User: What chemical problem does this site pose for a minibinder? The target is a 5'-3' exonuclease alpha-helical arch N-terminal domain-containing protein from Helicobacter pylori.

Target sequence: MDIDCVIPNIVRRLLSNKTLPKRFAAYSLQEVGIIFLTTQILSIMRKTRCSKTLFFITRGRESFRYQLCDHYKQKRHQFDEDFRSLLKALKIALVEKYPLKKGAKIQGEHCFEYEADDIISFYKKKDPNNYVIASMDKDILYSNRGSHFNLKTNAFLM

Starting binder: MFDKSQKEFALEALIDVLQMLKKALENSGDYLSDEEKEEAEELIESLKYVIEAYKKGKVSLESMYDLIDAFQEFFYELIDS

Folding the sequences together gives this model.
């Protein structure tokens, strides 16, 4: 599972909703995000009929491209700092909650030298009948033989 | 080493959701609409029922996933509102 496509969308939604922190004031946005991501992983496991999930998170991509003018950049700069901070926090917290562990049903790892999509492709190519690829990237989904799940459309394809 | 079953992982997630929804109603009710409160209360009651059924060994994985999906729908509606 290439979860790099999912986490940024959740972070944007959590930060853009002004009432959400007040609705869940007993929790940090990080804690709320982890609960939501866990239920999303379980929902995907149901849809794909998988008993286990192996996810990967690309690191070193926390920086986002800013190509806006200085005036517009000043207001967006605070949101972009909050976005990067929460994004990094969720990426770290998700792997801390679900580290690589023999026999674990949900487990994952950080990728520092390789892209998450390259690693999921490697696992799928090595054992195509025992893995379902989950990604938002059509090139990754269609370049690998067998069943896959489109994280953008929530569609399972065999 | 013992592997957690799919039911055990689903249970942990459902307990976390239950606690979060209860705290939302207790501490932040002014920031939820009457409809949102009603949906949260219905989810809470369903979550309590399924968690109790798990303790008795009488819950299906499908029933647990039904609640996971119900929470997903509720939360997406909440964050997009």
């Amino acid at each position: 599972m290439d979860i790099d496509c999912v986490i940024p969308n959740i972070v944007r939604r959590l930060l853009s909703n002004k009432t959400l922190p007040k609705r869940f004031a007993a929790y940090s946005l990080q804690e709320v995000g982890i609960i939501f991501l866990t239920t999303q992983i379980l929902s995907i496991m149901r849809k794909t009929r998988c008993s286990k999930t192996l996810f990967f998170i690309t690191r070193g991509r926390e920086s986002f491209r800013y190509q806006l003018c200085d005036h517009y950049k000043q207001k967006r700069h605070q949101f972009d700092e909050d976005f990067r901070s929460l994004l990094k926090a969720l990426k770290i917290a998700l792997v801390e909650k679900y580290p690589l562990k023999k026999g674990a049903k949900i487990q994952g790892e950080h990728c520092f030298e390789y892209e998450a999509d390259d690693i999921i492709s490697f696992y799928k190519k090595k054992d195509p009948n025992n893995y379902v690829i989950a990604s938002m990237d059509k090139d990754i989904l269609y370049s690998n033989r067998g069943s896959h799940f489109n994280l953008k459309t929530n569609a399972f394809l065999m | 080493m013992f592997d957690k079953s799919q039911k055990e992982f689903a249970l942990e997630a459902l307990i976390d959701v239950l606690q979060m929804l209860k705290k939302a109603l207790e501490n932040s009710g002014d920031y939820l609409s009457d409809e949102e409160k009603e949906e949260a209360e219905e989810l809470i009651e369903s979550l309590k029922y399924v968690i109790e059924a798990y303790k008795k060994g009488k819950v299906s994985l499908e029933s647990m996933y039904d609640l996971i999906d119900a929470f997903q729908e509720f939360f997406y509606e909440l964050i997009d509102s």

Model: The binder must cover aromatic and aliphatic side chains while accommodating the arginines, lysines and polar groups around them. Structures and outcomes here are computed, so every verdict reflects a predicted interface rather than a measured affinity.

User: Taking the starting binder as the current lead, what does Phe75Tyr+Asp80Asn do?

Model: It is predicted to be strongly deleterious, with no reliable binding arrangement. Phe75 sits among target Leu14, Leu20, Phe24, Val32 and Phe36, where a hydroxyl might lack a partner. Asn80 also removes the charge that pairs with target Arg13. Either mutation could be responsible.

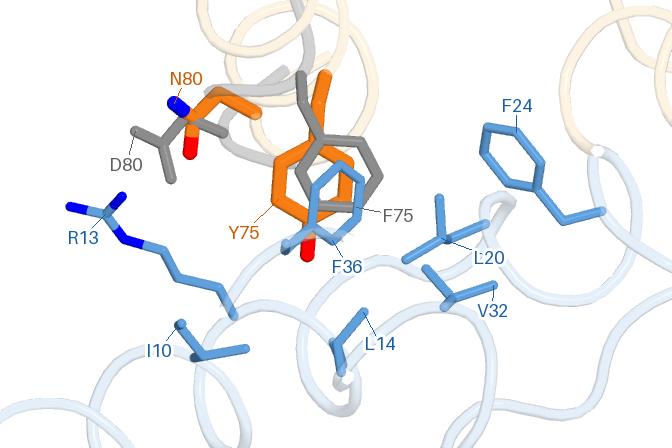
Phe75Tyr+Asp80Asn near target Arg13, Phe24 and Phe36, with old side chains gray, new ones orange and target residues blue. In every panel, a dashed line is a polar contact in that particular model; the text goes by what most predictions agree on, which may be fewer bonds.

User: And Phe9Val+Phe75Met?

Model: This mutant is expected to enhance affinity and becomes the current lead. Val9, in the first helix, keeps target Lys105 and Ile106 but loses Tyr98. Met75, in the third, retains only target Phe24 and Phe36, while binder Ile79 now also reaches Phe36. Smaller or more flexible side chains may let the helices settle better, though neither mutation is isolated.

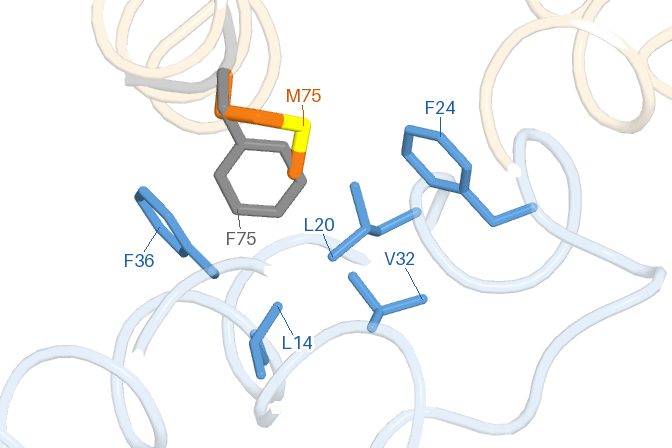
Phe75Met beside target Leu14, Leu20, Phe24, Val32 and Phe36.

User: How does Lys4Gln+Ile68Trp compare?

Model: A large reduction in affinity is expected, and the complex cannot be modelled with confidence. Lys4 only grazes target Lys105, whereas Ile68 rests against target Thr39 and Leu42. Crowding by the bulky indole is the likelier cause, but that is an inference.

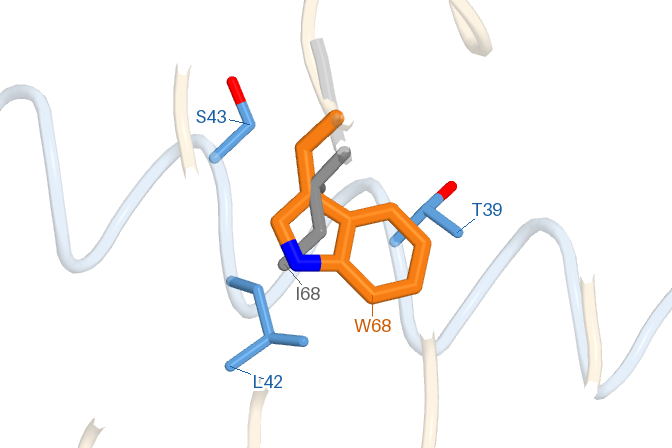
Ile68Trp with target Thr39, Leu42 and Ser43.

User: What about Met20His+Asp66Asn?

Model: The pair is predicted to be severely deleterious, leaving the binder's placement uncertain. Met20 nestles among target Phe24, Tyr27, Val32 and Ile35, which may suit a polar imidazole poorly. Asn66 cannot keep the salt bridge from Asp66 to target Arg46. Both could contribute.

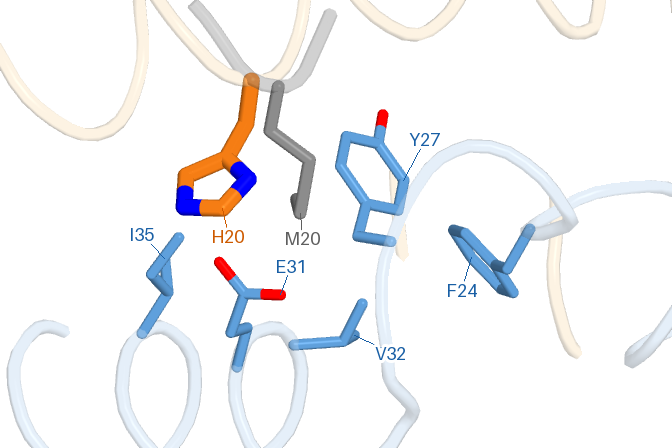
Met20His among target Phe24, Tyr27, Val32 and Ile35.

User: What happens with Lys23Ala+Asp69Glu?

Model: The predicted effect is neutral, so the current lead stays. Ala23 keeps target Tyr27 but loses Ala26. Glu69 gives up a hydrogen bond to target Ser43 while preserving the Arg46 salt bridge, suggesting that charge matters more here than length.

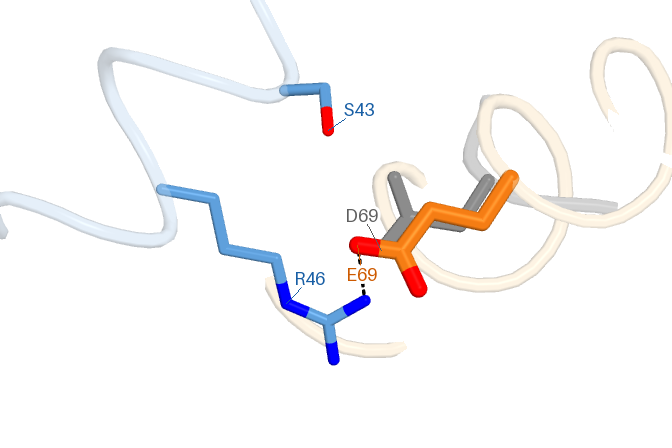
Asp69Glu beside target Ser43 and Arg46.

User: And Phe71Pro+Leu78Glu?

Model: These mutations are expected to reduce affinity sharply, and no dependable complex emerges. Phe71 covers target Ile35 and Thr39; proline removes that ring and may distort the third helix. Glu78 puts a charge where leucine lies against target Arg23 and Phe24. Their effects cannot be separated.

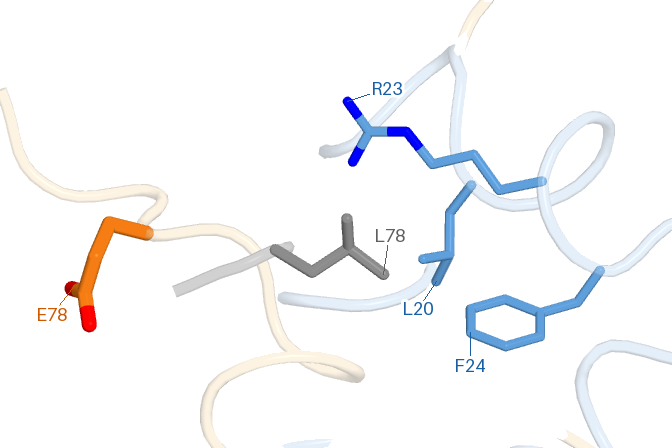
Leu78Glu, overlaid on the earlier design's pose, near target Leu20, Arg23 and Phe24.

User: How does Gln72Ser+Ile79Leu fare?

Model: It is predicted to be neutral and is not carried forward. Ser72 hydrogen-bonds to target Gln40 but abandons glutamine's bonds to Thr39 and the Phe36 backbone. Leu79 keeps isoleucine's contacts with target Arg13, Asn17, Leu20 and Phe36, adding Leu14. Gains and losses may cancel.

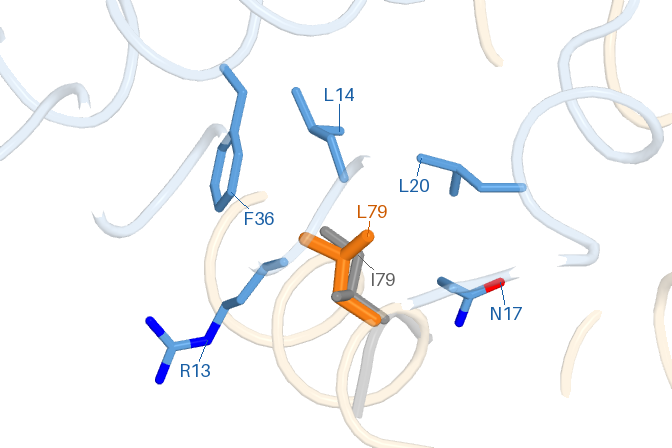
Ile79Leu with target Arg13, Leu14, Asn17, Leu20 and Phe36.

User: What about Val9Ile+Glu62Asn?

Model: Affinity is expected to hold steady, and the current lead remains. Ile9 extends to target Leu42 while keeping Lys105 and Ile106. Asn62 loses the salt bridge to target Arg46, perhaps tolerably because binder Asp66 and Asp69 still engage it.

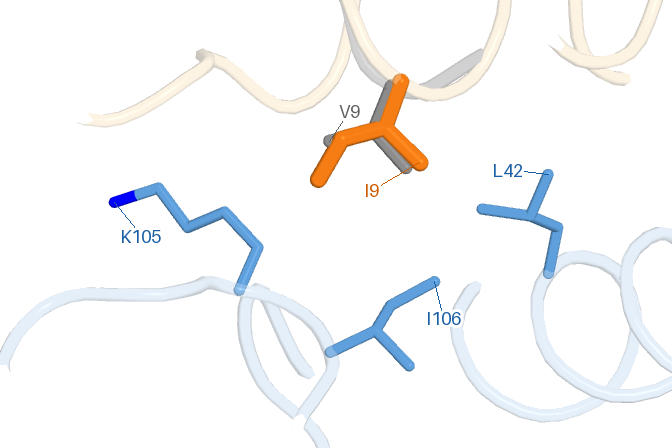
Val9Ile beside target Leu42, Lys105 and Ile106.

User: What does Leu32Tyr+Glu36Asp do?

Model: This combination is predicted to be neutral and is set aside. In the binder's loop, Tyr32 preserves leucine's contact with target Arg23 and adds a hydrogen bond to its backbone. The shorter Asp36, in the second helix, loses the salt bridge to that arginine.

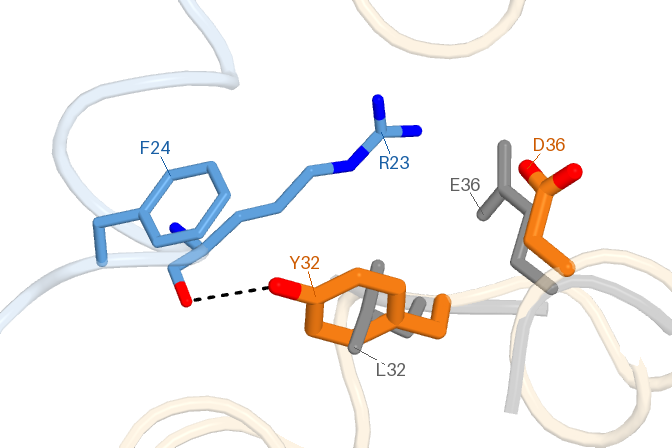
Leu32Tyr+Glu36Asp near target Arg23 and Phe24.

User: And Glu36Asp+Ser81His?

Model: No appreciable change in affinity is expected, so neither is kept. Asp36 again loses target Arg23, this time without Tyr32 to compensate, suggesting that the bridge is dispensable. Terminal Ser81 only skims target Asn17 and Arg23, and histidine merely brushes Asn17.

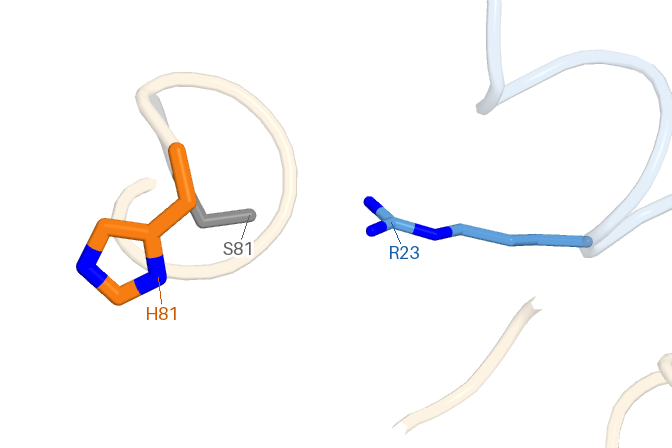
Ser81His near target Arg23.

User: How about Glu36Gln+Glu42Asp?

Model: The prediction is neutral, leaving the current lead in place. Uncharged Gln36 forfeits the bridge to target Arg23, which gains a hydrogen bond from binder Ser81. Neither acid at binder position 42 makes lasting contact with the target.

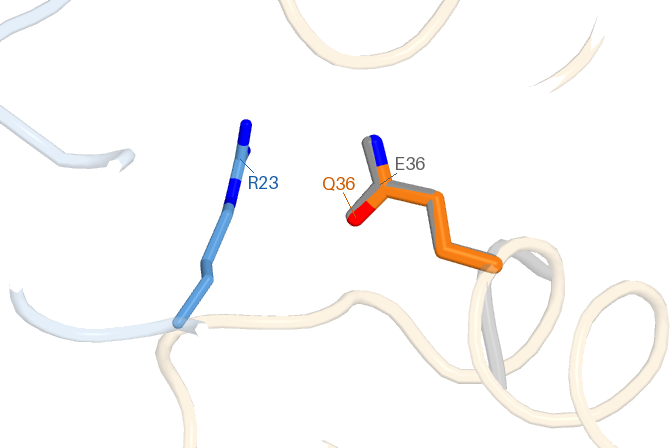
Glu36Gln beside target Arg23.

User: What happens with Asp16Ala+Gln72Arg?

Model: Affinity is expected to stay similar, and the mutant is not retained. Ala16 still meets target Ile35 but loses the Lys97 salt bridge. Arg72 reproduces glutamine's contacts with target Phe36, Thr39 and Gln40, plausibly because it is also a long hydrogen-bond donor.

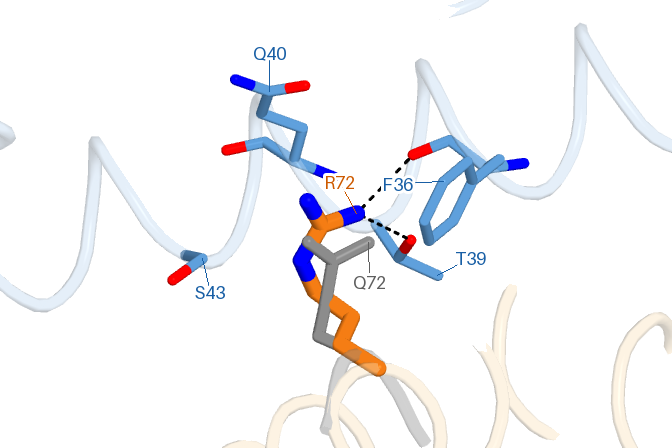
Gln72Arg with target Phe36, Thr39, Gln40 and Ser43.

User: And Met1Ser+Gln6Leu?

Model: This is predicted to be beneficial and becomes the current lead. Neither residue at position 1 engages the target steadily, while Leu6 touches target Ser51 and Lys105 just as glutamine does. Leucine may be easier to bury there, but the contacts do not explain the gain or assign credit. The bridge from binder Glu36 to target Arg23 disappears.

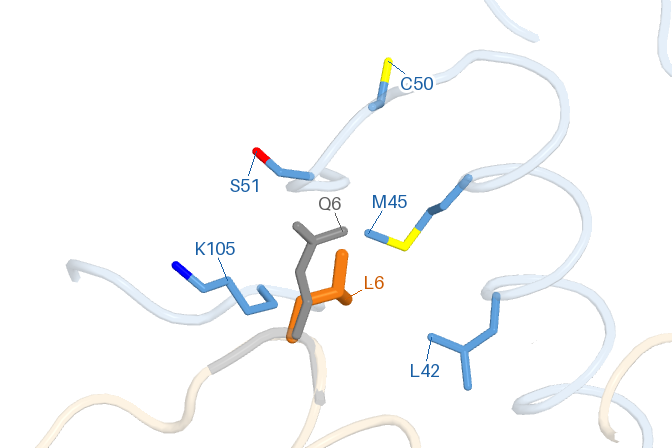
Gln6Leu near target Leu42, Met45, Cys50, Ser51 and Lys105.

User: What about Gln72Asn+Leu78Val?

Model: A neutral result is predicted, so the current lead stands. Asn72 loses the hydrogen bond to the target's Phe36 backbone but bonds to Thr39 and Gln40. Val78 loses target Phe24, keeps Arg23 and adds a backbone hydrogen bond to Asn17. Both sites seem to accept modest shortening.

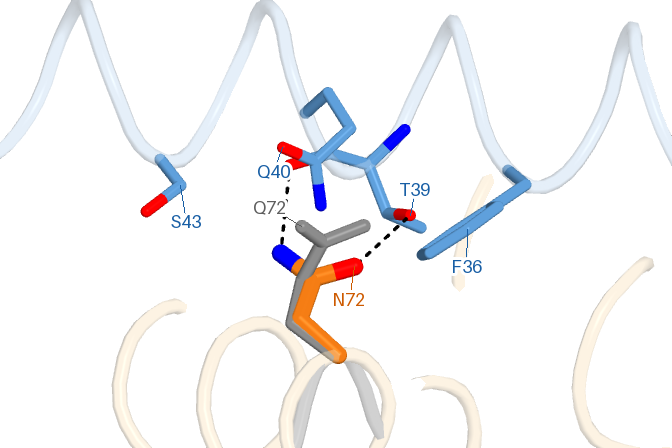
Gln72Asn beside target Phe36, Thr39, Gln40 and Ser43.

User: How does Phe2Asp+Asn27Tyr compare?

Model: It is expected to leave affinity about unchanged and is not adopted. Unlike Phe2, Asp2 engages the target, pairing with Lys101, though a peripheral salt bridge may add little in water. Asn27 only brushes target Lys22 and Ala26, and tyrosine merely grazes Ala26.

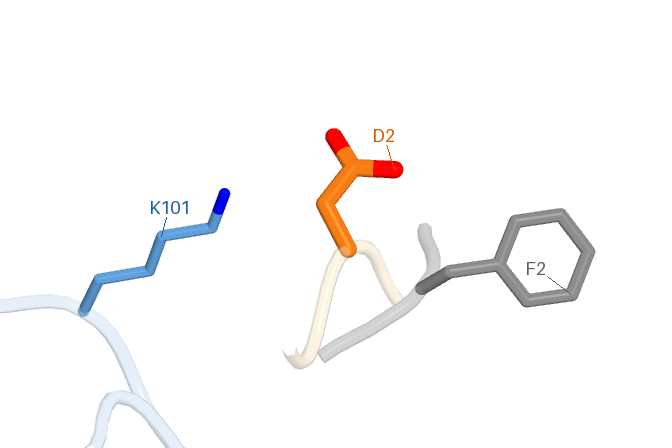
Phe2Asp near target Lys101.

User: And Val9Phe+Ile79Asn?

Model: This mutant is expected to reduce affinity and is dropped. Phe9 regains target Tyr98 and keeps Ile106 but loses Lys105. Asn79 retains target Arg13 while losing Leu20, Phe36 and the backbone bond to Asn17. Lost hydrophobic coverage is a plausible cause, although the restored phenylalanine may contribute.

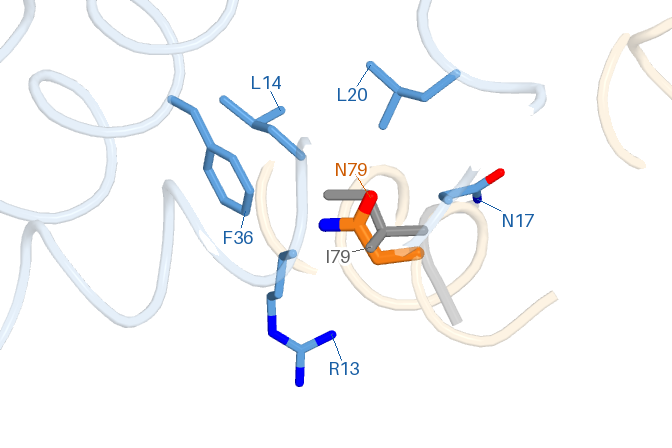
Ile79Asn with target Arg13, Leu14, Asn17, Leu20 and Phe36.

User: Which design comes out best overall?

Model: The one carrying Met1Ser+Gln6Leu+Phe9Val+Phe75Met. It has a confidently modelled interface and is expected to enhance affinity greatly over the starting binder.

Final binder: SFDKSLKEVALEALIDVLQMLKKALENSGDYLSDEEKEEAEELIESLKYVIEAYKKGKVSLESMYDLIDAFQEFMYELIDS

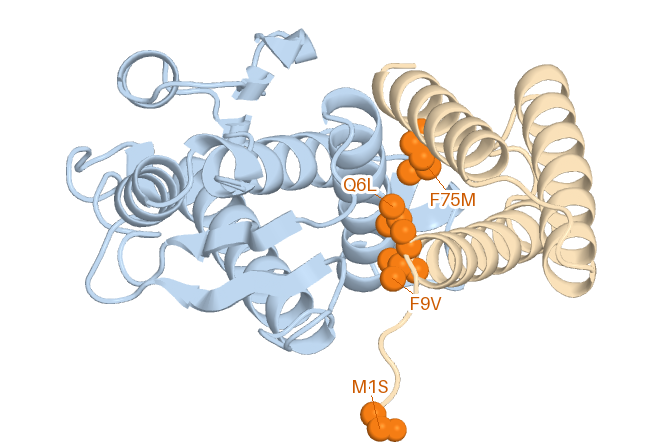
The final complex, with the target pale blue, the binder pale orange and side chains that differ from the start as orange spheres.

User: What does this target want from a binder?

Model: The predictions favor nonpolar side chains along the binder's first and third helices. Met20, Met75 and Leu78 surround target Phe24, isoleucine or leucine at 79 covers target Leu20 and Phe36, and Ile68 and Phe71 flank target Thr39. Near target Lys105, they favor leucine at 6 and valine or isoleucine at 9.

Polar contacts complete the modelled interface: acids at binder positions 66 and 69 for target Arg46, Asp80 near target Arg13, and a hydrogen-bonding side chain at 72. Salt bridges from binder positions 16, 36 and 62 appear less important.

The predictions argue against polar or charged replacements at 20, 75, 78 and 79, tryptophan at 68 and proline at 71. Each appears only alongside another mutation, so these individual warnings remain inferences.